# Designing a minibinder against the methyltransferase RsmD

The target is RsmD, a 16S rRNA guanine methyltransferase from a Rhodobiaceae bacterium.

Target sequence: MRVVSGKYSGKRLYSPKGRKTRPTTDRVKETLFNLLENSIKINFKDQNILDIFAGSGALGIESLSRGANFCTFVDNSHIAHTNILKNINSLKIESRCELIKTDILGIPKFIKNTLRKIDIVFADPPYKKINLIVKAIKVLSSKGWLKEKVYLVVESAKKEKLQNIEGFDLLVSREVGDSSISIYLSQ

Starting minibinder: MIRVSAYGLGLLDPSFRALGPFEPLDDDNPDWYRLRLMFEDDDGRLRWVRYYVRRSELRRERR

In silico complex, binder last:
């Protein structure tokens, strides 16, 4: 997998499996960010990113490459954190990142002066865990992480597509291969 | 007082290590710690990133 655009365009990212690149994943990422920049018209500059099922950190790193201010990576897996750290080291972006090792429902309460309120949440949950996103966004809201205006960007399997999320308006939904991309804005 | 090993974090790459001091996050998050997770870049310089873990993720050393 590679960074598609921005400051780190073309840079290779470490992957958990170490097998060959999956072109469909890169294509989903291209479509997702095209929707954000060209359909939604998000400017990543000054935006704080939360990647709540971070995996390799690909979505959060792509955002940083496109000018995002900061990225908080959340994953419960030590393997994921190892790969994110390798990517942070390779790209020398450690000053614009922080990592939280937890199941997302157990995220700490927001701390003003230590943590950053979030403009954009990326959610690419594990297979068959789409309902975790609904719980996660409620926890994030109740624990004070979200700005009043926040985008929620969901990637899921096509057959697991979310319908409605309380407190959010669906702005765009797009199918790419066997994946679905849905982008929501807080009401 | 509990002694906590930074190497108990389960990270799979020995080039990464946690350096103290291990700071509790705050009073509202009593089970959380903030660490500096250190690594050496290709110029030999030490760099670090903020890494947040629960107390239970920190392995207690016995001896």
């Amino acid at each position: 997998m590679r960074v598609v655009s921005g400051k780190y365009s073309g840079k290779r990212l470490y992957s958990p499996k170490g097998r060959k690149t999956r072109p469909t994943t890169d294509r989903v990422k291209e479509t997702l960010f095209n929707l954000l920049e060209n359909s939604i018209k998000i400017n990543f500059k000054d935006q704080n990113i939360l990647d709540i099922f971070a995996g390799s950190g690909a979505l959060g790193i792509e955002s940083l490459s496109r000018g995002a201010n900061f990225c908080t990576f959340v994953d419960n897996s030590h393997i994921a954190h190892t790969n994110i750290l390798k990517n942070i080291n390779s790209l020398k972006i450690e000053s614009r990142c922080e990592l939280i090792k937890t199941d997302i429902l157990g995220i700490p309460k927001f701390i003003k002066n230590t943590l950053r309120k979030i403009d954009i949440v990326f959610a690419d949950p594990p297979y068959k865990k789409i309902n975790l996103i609904v719980k996660a966004i409620k926890v994030l809201s109740s624990k004070g992480w979200l700005k009043e205006k926040v985008y929620l960007v969901v990637e899921s399997a096509k057959k697991e597509k979310l319908q409605n999320i309380e407190g959010f308006d669906l702005l765009v939904s797009r199918e790419v291969g066997d994946s679905s991309i849905s982008i929501y804005l807080s009401q | 007082m509990i002694r906590v090993s930074a190497y108990g974090l389960g990270l799979l790459d020995p080039s990464f290590r946690a350096l103290g001091p291990f700071e509790p996050l705050d009073d509202d998050n009593p089970d959380w710690y903030r660490l500096r997770l250190m690594f050496e870049d290709d110029d030999g310089r030490l760099r670090w990133v903020r890494y947040y873990v629960r107390r239970s993720e920190l392995r207690r050393e016995r001896r």

The site comprises a helix (His78 to Asn89), a strand (Cys97 to Thr102) and neighboring loops. Residues numbered 78 and above here are the target's; lower numbers, including all mutations, are the binder's. All structures and binding effects come from computation, not experiment.

Each candidate is built from, and compared with, the working design, the best so far.

## Tyr7Ile, Leu37Ile

Problem: What does isoleucine do in place of both Tyr7 and Leu37?

Solution: The pair is predicted to strengthen binding and enters the working design. Position 7 still lacks steady contact, and strand position 37 still meets hydrophobic Leu85. Phe16 gains Thr82 and Tyr51 gains Lys101, so the benefit may be indirect.

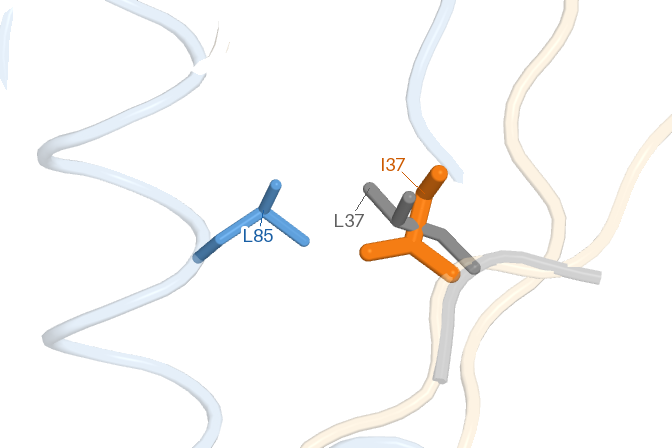
Leu37Ile beside Leu85, with the old side chain gray, the new orange and the target blue. Here and below, any dashes link polar atoms that lie close in one sampled model; a bond that most other predictions lack is treated as absent in the text.

## Ser15Thr, Asp26Ser, Phe39Leu

Problem: What about threonine in place of Ser15, serine in place of Asp26 and leucine in place of Phe39?

Solution: Predicted binding holds level, so nothing is adopted. Thr15 stays off the interface, Ser26 keeps Ile111, and Leu39 adds Leu85 to its Asn89 contact, perhaps offsetting the lost Arg47–Glu94 salt bridge.

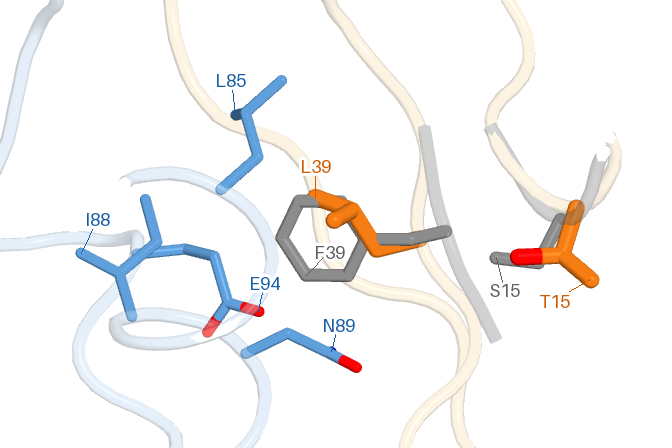
Phe39Leu and Ser15Thr, with Leu85, Asn89 and Glu94.

## Phe16Leu, Asp26Phe, Phe39Tyr, Arg50Ser

Problem: How do leucine in place of Phe16, phenylalanine in place of Asp26, tyrosine in place of Phe39 and serine in place of Arg50 fare?

Solution: They are predicted to weaken binding and are dropped. Tyr39 gains hydrogen bonds to Asn89 and Glu94, and Ser50 keeps its backbone pairing. However, the smaller Leu16 holds Leu85 without reaching Thr82 or Lys86, and Phe26 only grazes Ile111.

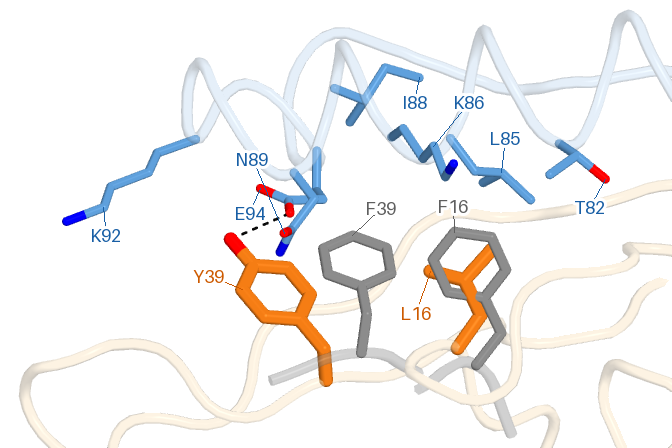
Phe39Tyr and Phe16Leu, with Thr82, Leu85, Lys86, Asn89 and Glu94.

## Asp13Tyr, Asp26Val, Trp32Phe

Problem: What follows from tyrosine in place of Asp13, valine in place of Asp26 and phenylalanine in place of Trp32?

Solution: Binding is predicted to weaken, and the working design stands. Tyr13 and Val26 retain Lys86 and Ile111, respectively. Phe32 keeps Thr102 and Pro108 but loses Ile100, suggesting that one ring covers this patch less well.

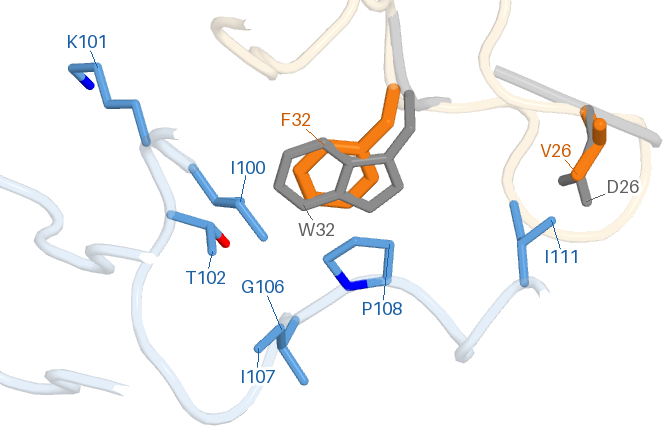
Trp32Phe and Asp26Val, with Ile100, Thr102, Pro108 and Ile111.

## Asp26Leu, Trp32Tyr, Asp42Gln

Problem: What happens with leucine in place of Asp26, tyrosine in place of Trp32 and glutamine in place of Asp42?

Solution: This candidate is predicted to weaken binding and is set aside. Tyr32 gains Ile107 and hydrogen bonds to Thr102 and Gly106, but loses Ile100. Leu26 scarcely reaches Ile111, and Lys92 loses its salt bridges to positions 42 and 43.

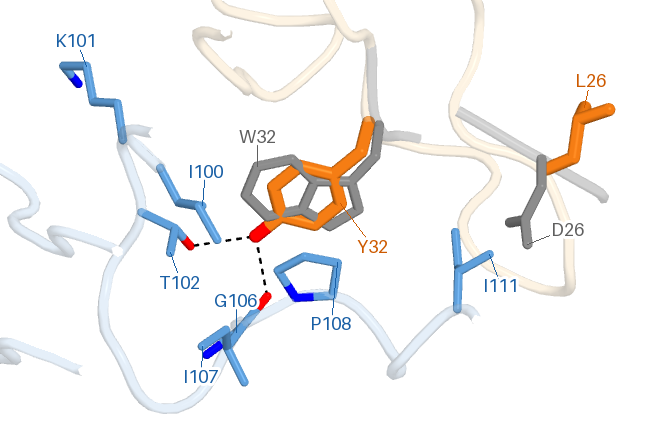
Trp32Tyr and Asp26Leu, with Ile100, Thr102, Gly106 and Ile111.

## Leu25Glu, Asp26Glu, Ile37Lys

Problem: What does glutamate in place of Leu25 and Asp26 do, with lysine in place of Ile37?

Solution: The set is predicted to weaken binding sharply and is discarded. Both glutamates lose their hold on the Pro108–Ile111 loop, while Lys37 still meets Leu85. These nonpolar surfaces probably accommodate new charges poorly.

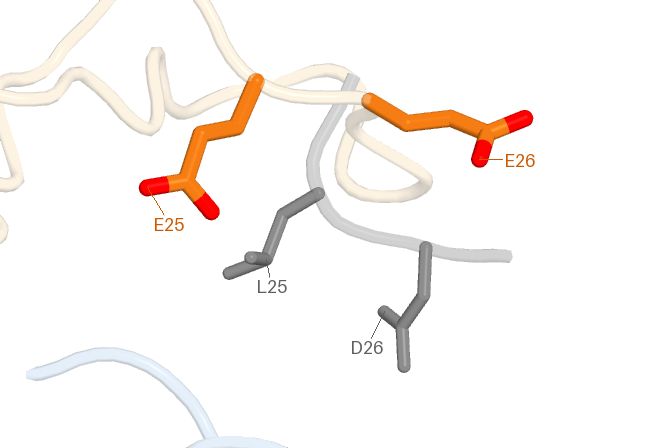
Leu25Glu and Asp26Glu, with the old binder overlaid on the new pose and no target residue near enough to draw.

## Gly10Met, Gly20Ala, Asp26Ser, Phe39Leu

Problem: What about methionine in place of Gly10, alanine in place of Gly20, serine in place of Asp26 and leucine in place of Phe39?

Solution: Predicted binding barely moves, and the working design stays. Met10 and Ala20 find no steady partner, Ser26 keeps Ile111, and Leu39 again adds Leu85. Leu9 takes over His81 and Leu85 from Leu11, apparently an even exchange.

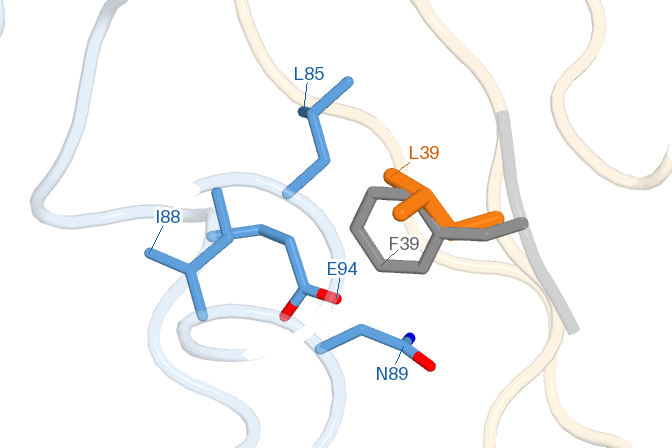
Phe39Leu, with Leu85, Ile88, Asn89 and Glu94.

## Tyr52Asn, Glu57Gln

Problem: How do asparagine in place of Tyr52 and glutamine in place of Glu57 fare?

Solution: They are predicted to weaken binding and are not kept. Asn52 preserves backbone pairing with Leu99 and Lys101, but loses the ring's packing against Glu98 and Leu115. Neutral Gln57 forfeits the Lys101 salt bridge. Either loss could matter.

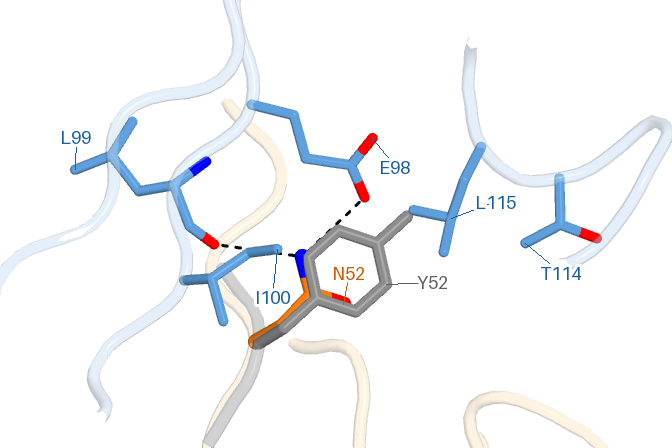
Tyr52Asn, with Glu98, Leu99, Ile100 and Leu115.

## Leu11Thr, Asp43Trp, Trp48Arg

Problem: What comes of threonine in place of Leu11, tryptophan in place of Asp43 and arginine in place of Trp48?

Solution: Binding is predicted to weaken, so all are dropped. Thr11 leaves His81 and Leu85, and Trp43 has no charge to pair with Lys92. Position 48 only brushes Glu94 either way. No single cause is isolated.

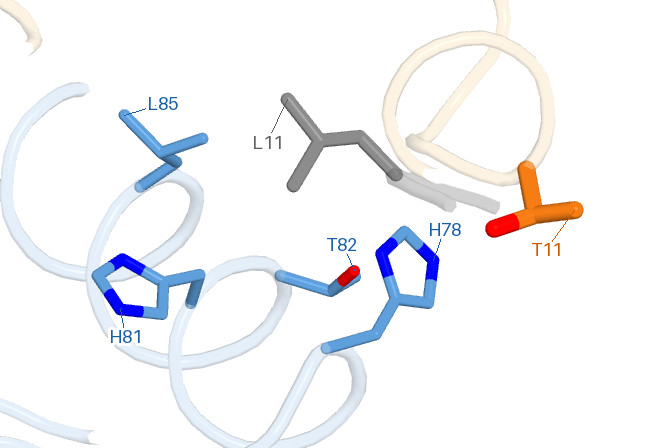
Leu11Thr, with His78, His81, Thr82 and Leu85.

## Leu11Glu, Asp26Ser, Asp28Glu, Asp43Glu

Problem: What does glutamate in place of Leu11, Asp28 and Asp43 do, with serine in place of Asp26?

Solution: Together they are predicted to strengthen binding and join the working design. The longer Glu28 reaches Ile111, which Ser26 also retains. Yet Glu11 leaves the helix and Glu43 loses the Lys92 salt bridge, so contacts explain the gain poorly. Leu11's packing appears dispensable.

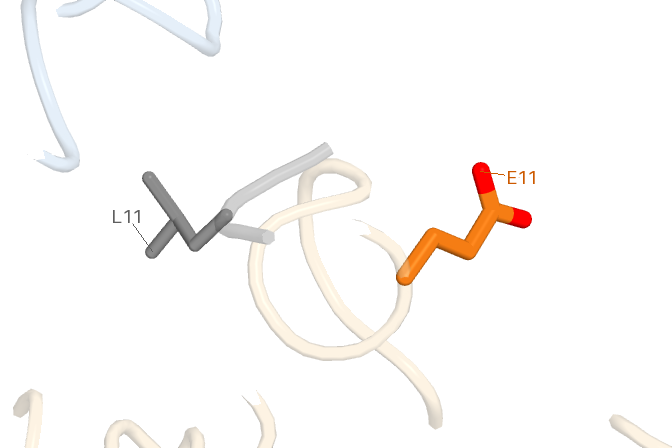
Leu11Glu, with the old binder overlaid on the new pose and no target residue near enough to draw.

## Arg45Leu, Arg50Leu

Problem: What happens with leucine in place of both Arg45 and Arg50?

Solution: Predicted binding is essentially unchanged, and neither is adopted. Position 45 has no steady partner before or after. Leu50 loses Glu98 but keeps its hydrogen bonding to Leu99, which runs through the backbone and needs no arginine.

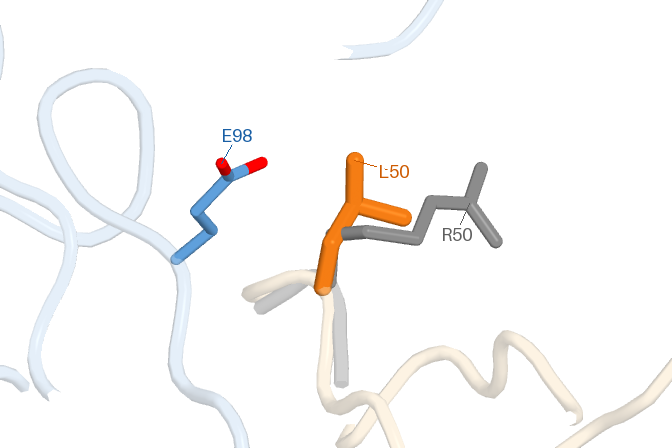
Arg50Leu beside Glu98.

## Asn29Ile, Glu40Gln, Tyr51Asp

Problem: What about isoleucine in place of Asn29, glutamine in place of Glu40 and aspartate in place of Tyr51?

Solution: This discarded candidate is predicted to weaken binding greatly and yields no reliable placement. Previously, Asn29 hydrogen-bonds to Lys109's backbone, Glu40's backbone binds Asn89, and Tyr51 lies against His81, Leu99 and Lys101. Losing the amide and putting charge beside Leu99 are plausible causes.

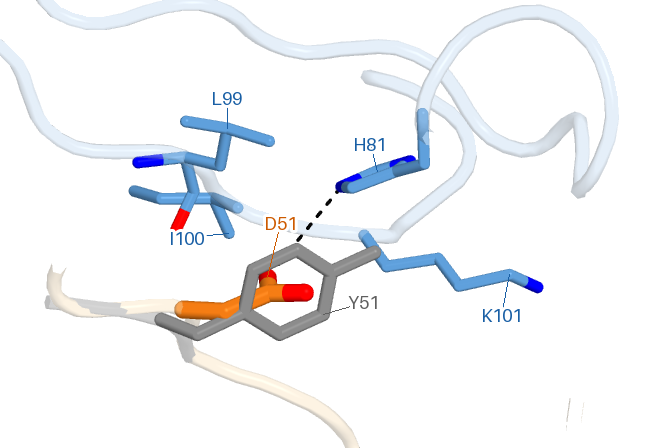
Tyr51Asp, with His81, Leu99 and Lys101.

## Phe16Glu, Trp32Lys, Ile37Met, Tyr52Trp

Problem: How do glutamate in place of Phe16, lysine in place of Trp32, methionine in place of Ile37 and tryptophan in place of Tyr52 fare?

Solution: Binding is predicted to weaken severely, with no trustworthy complex, and none is kept. The original residues cover Leu85 (Phe16, Ile37) and Ile100 (Trp32, Tyr52). Exchanging two rings for charges probably disrupts both hydrophobic patches.

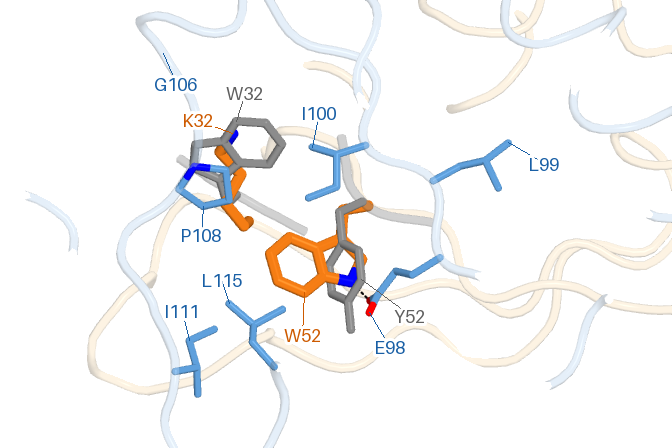
Tyr52Trp and Trp32Lys, with Ile100, Pro108 and Leu115.

## Ser26Ile, Trp32Asp, Glu57Asp

Problem: What follows from isoleucine in place of Ser26 and aspartate in place of both Trp32 and Glu57?

Solution: They are predicted to weaken binding markedly and are dropped. Asp57 preserves the Lys101 salt bridge, but Ile26 loses Ile111. Small, charged Asp32 abandons Ile100, Thr102 and Ile107 and only skims Pro108, probably the largest cost.

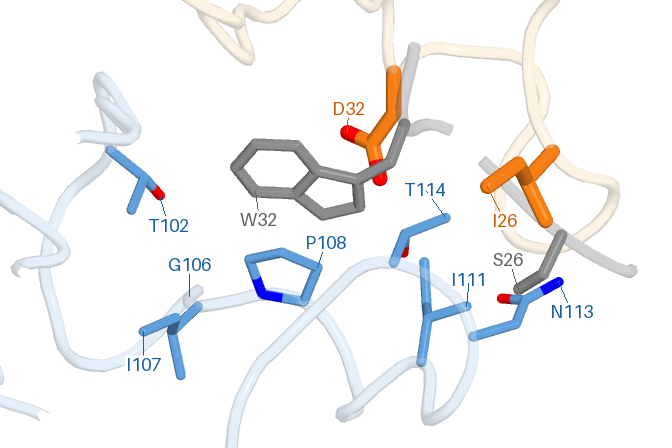
Trp32Asp and Ser26Ile, with Thr102, Ile107, Pro108 and Ile111.

## Phe16Leu, Phe39His, Asp42Ser

Problem: What comes of leucine in place of Phe16, histidine in place of Phe39 and serine in place of Asp42?

Solution: The trio is predicted to weaken binding, so the working design remains. Leu16 again misses Lys86, His39 gains a hydrogen bond to Asn89 but loses Glu94, and Ser42 releases Lys92. Reduced packing may be responsible.

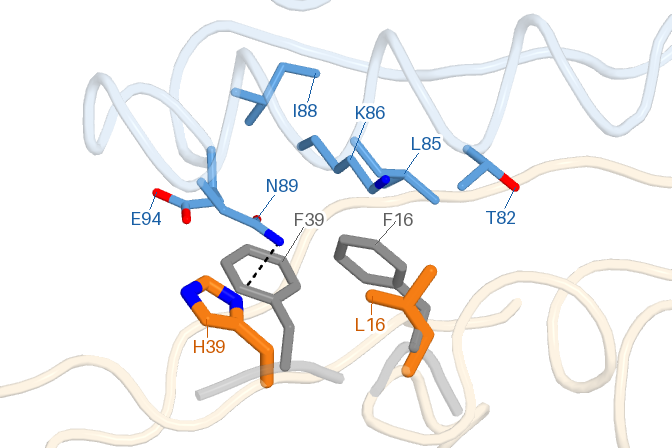
Phe39His and Phe16Leu, with Leu85, Lys86, Asn89 and Glu94.

## Phe22Glu, Glu40Arg, Asp42Ala

Problem: What happens with glutamate in place of Phe22, arginine in place of Glu40 and alanine in place of Asp42?

Solution: These are predicted to strengthen binding and pass into the working design. Position 22 stays off the interface, Arg40 keeps the backbone bond to Asn89, and Ala42 gives up the Lys92 salt bridge. Elsewhere, Glu57 gains a hydrogen bond to His78 and Leu25 trades Pro108 for Ile111. The contacts offer no clear explanation.

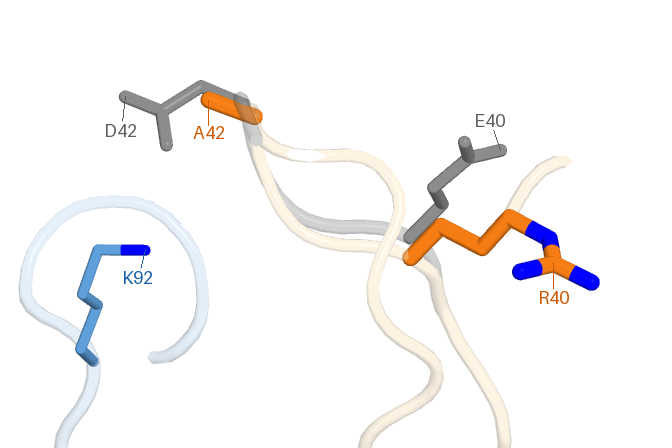
Glu40Arg and Asp42Ala, with Lys92.

## Asp41Glu, Arg50Tyr, Tyr51Val, Glu57His

Problem: What about glutamate in place of Asp41, tyrosine in place of Arg50, valine in place of Tyr51 and histidine in place of Glu57?

Solution: The set is predicted to weaken binding greatly and is discarded. The binder shifts, though Tyr50 still pairs with Leu99. Small Val51 loses His81 and Lys101, while Glu41 and His57 lose the salt bridges to Lys92 and Lys101, respectively.

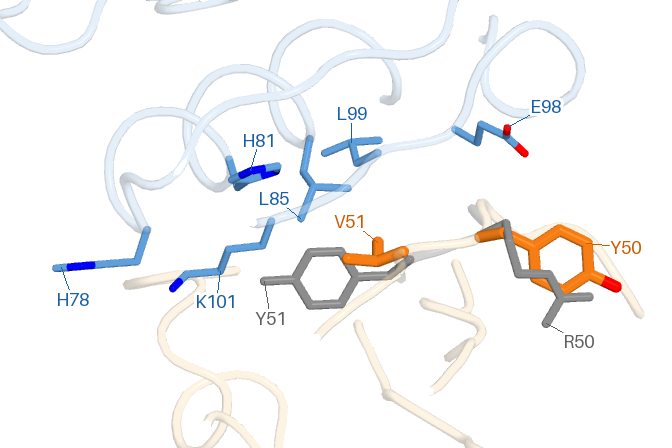
Tyr51Val and Arg50Tyr, with His81, Leu99 and Lys101.

## The final design

The best design is the candidate introducing Glu22, Arg40 and Ala42, which inherits Ile7, Glu11, Ser26, Glu28, Ile37 and Glu43. It is predicted to bind far more strongly than the start, with a confidently modelled interface.

Final sequence: MIRVSAIGLGELDPSFRALGPEEPLSDENPDWYRLRIMFRDAEGRLRWVRYYVRRSELRRERR

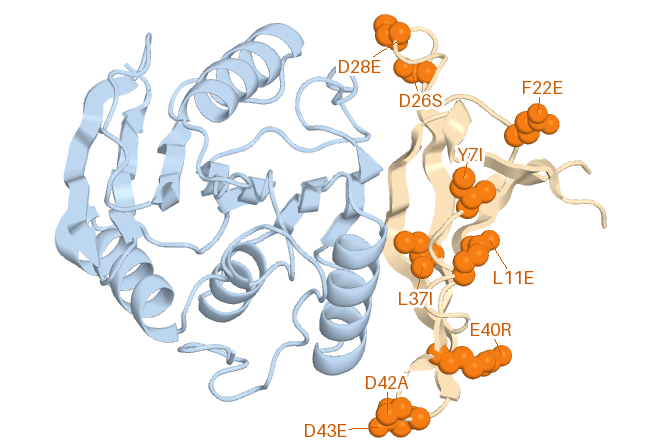
The final complex, with the target pale blue, the binder pale orange and mutated side chains as orange spheres.

## What this target wants

Because mutations come in groups, individual preferences are inferences. The predictions favor a binder strand pairing with Leu99 and Lys101, with tyrosines at 51 and 52 covering His81, Leu99, Ile100 and Leu115. They favor tryptophan at 32 across Ile100 and Pro108, leucine at 25 by Ile111, and asparagine at 29 bonding to Lys109's backbone.

Along the helix, they favor phenylalanine at 16, isoleucine at 37 and phenylalanine or leucine at 39. An acid at 57 suits Lys101. Lys92 ends up paired with Asp41 and Glu43, while Asp42 is expendable and position 50 contributes mainly backbone.

The predictions disfavor shrinking the rings at 16, 32, 51 and 52, and especially putting charges in place of side chains that cover the hydrophobic patches.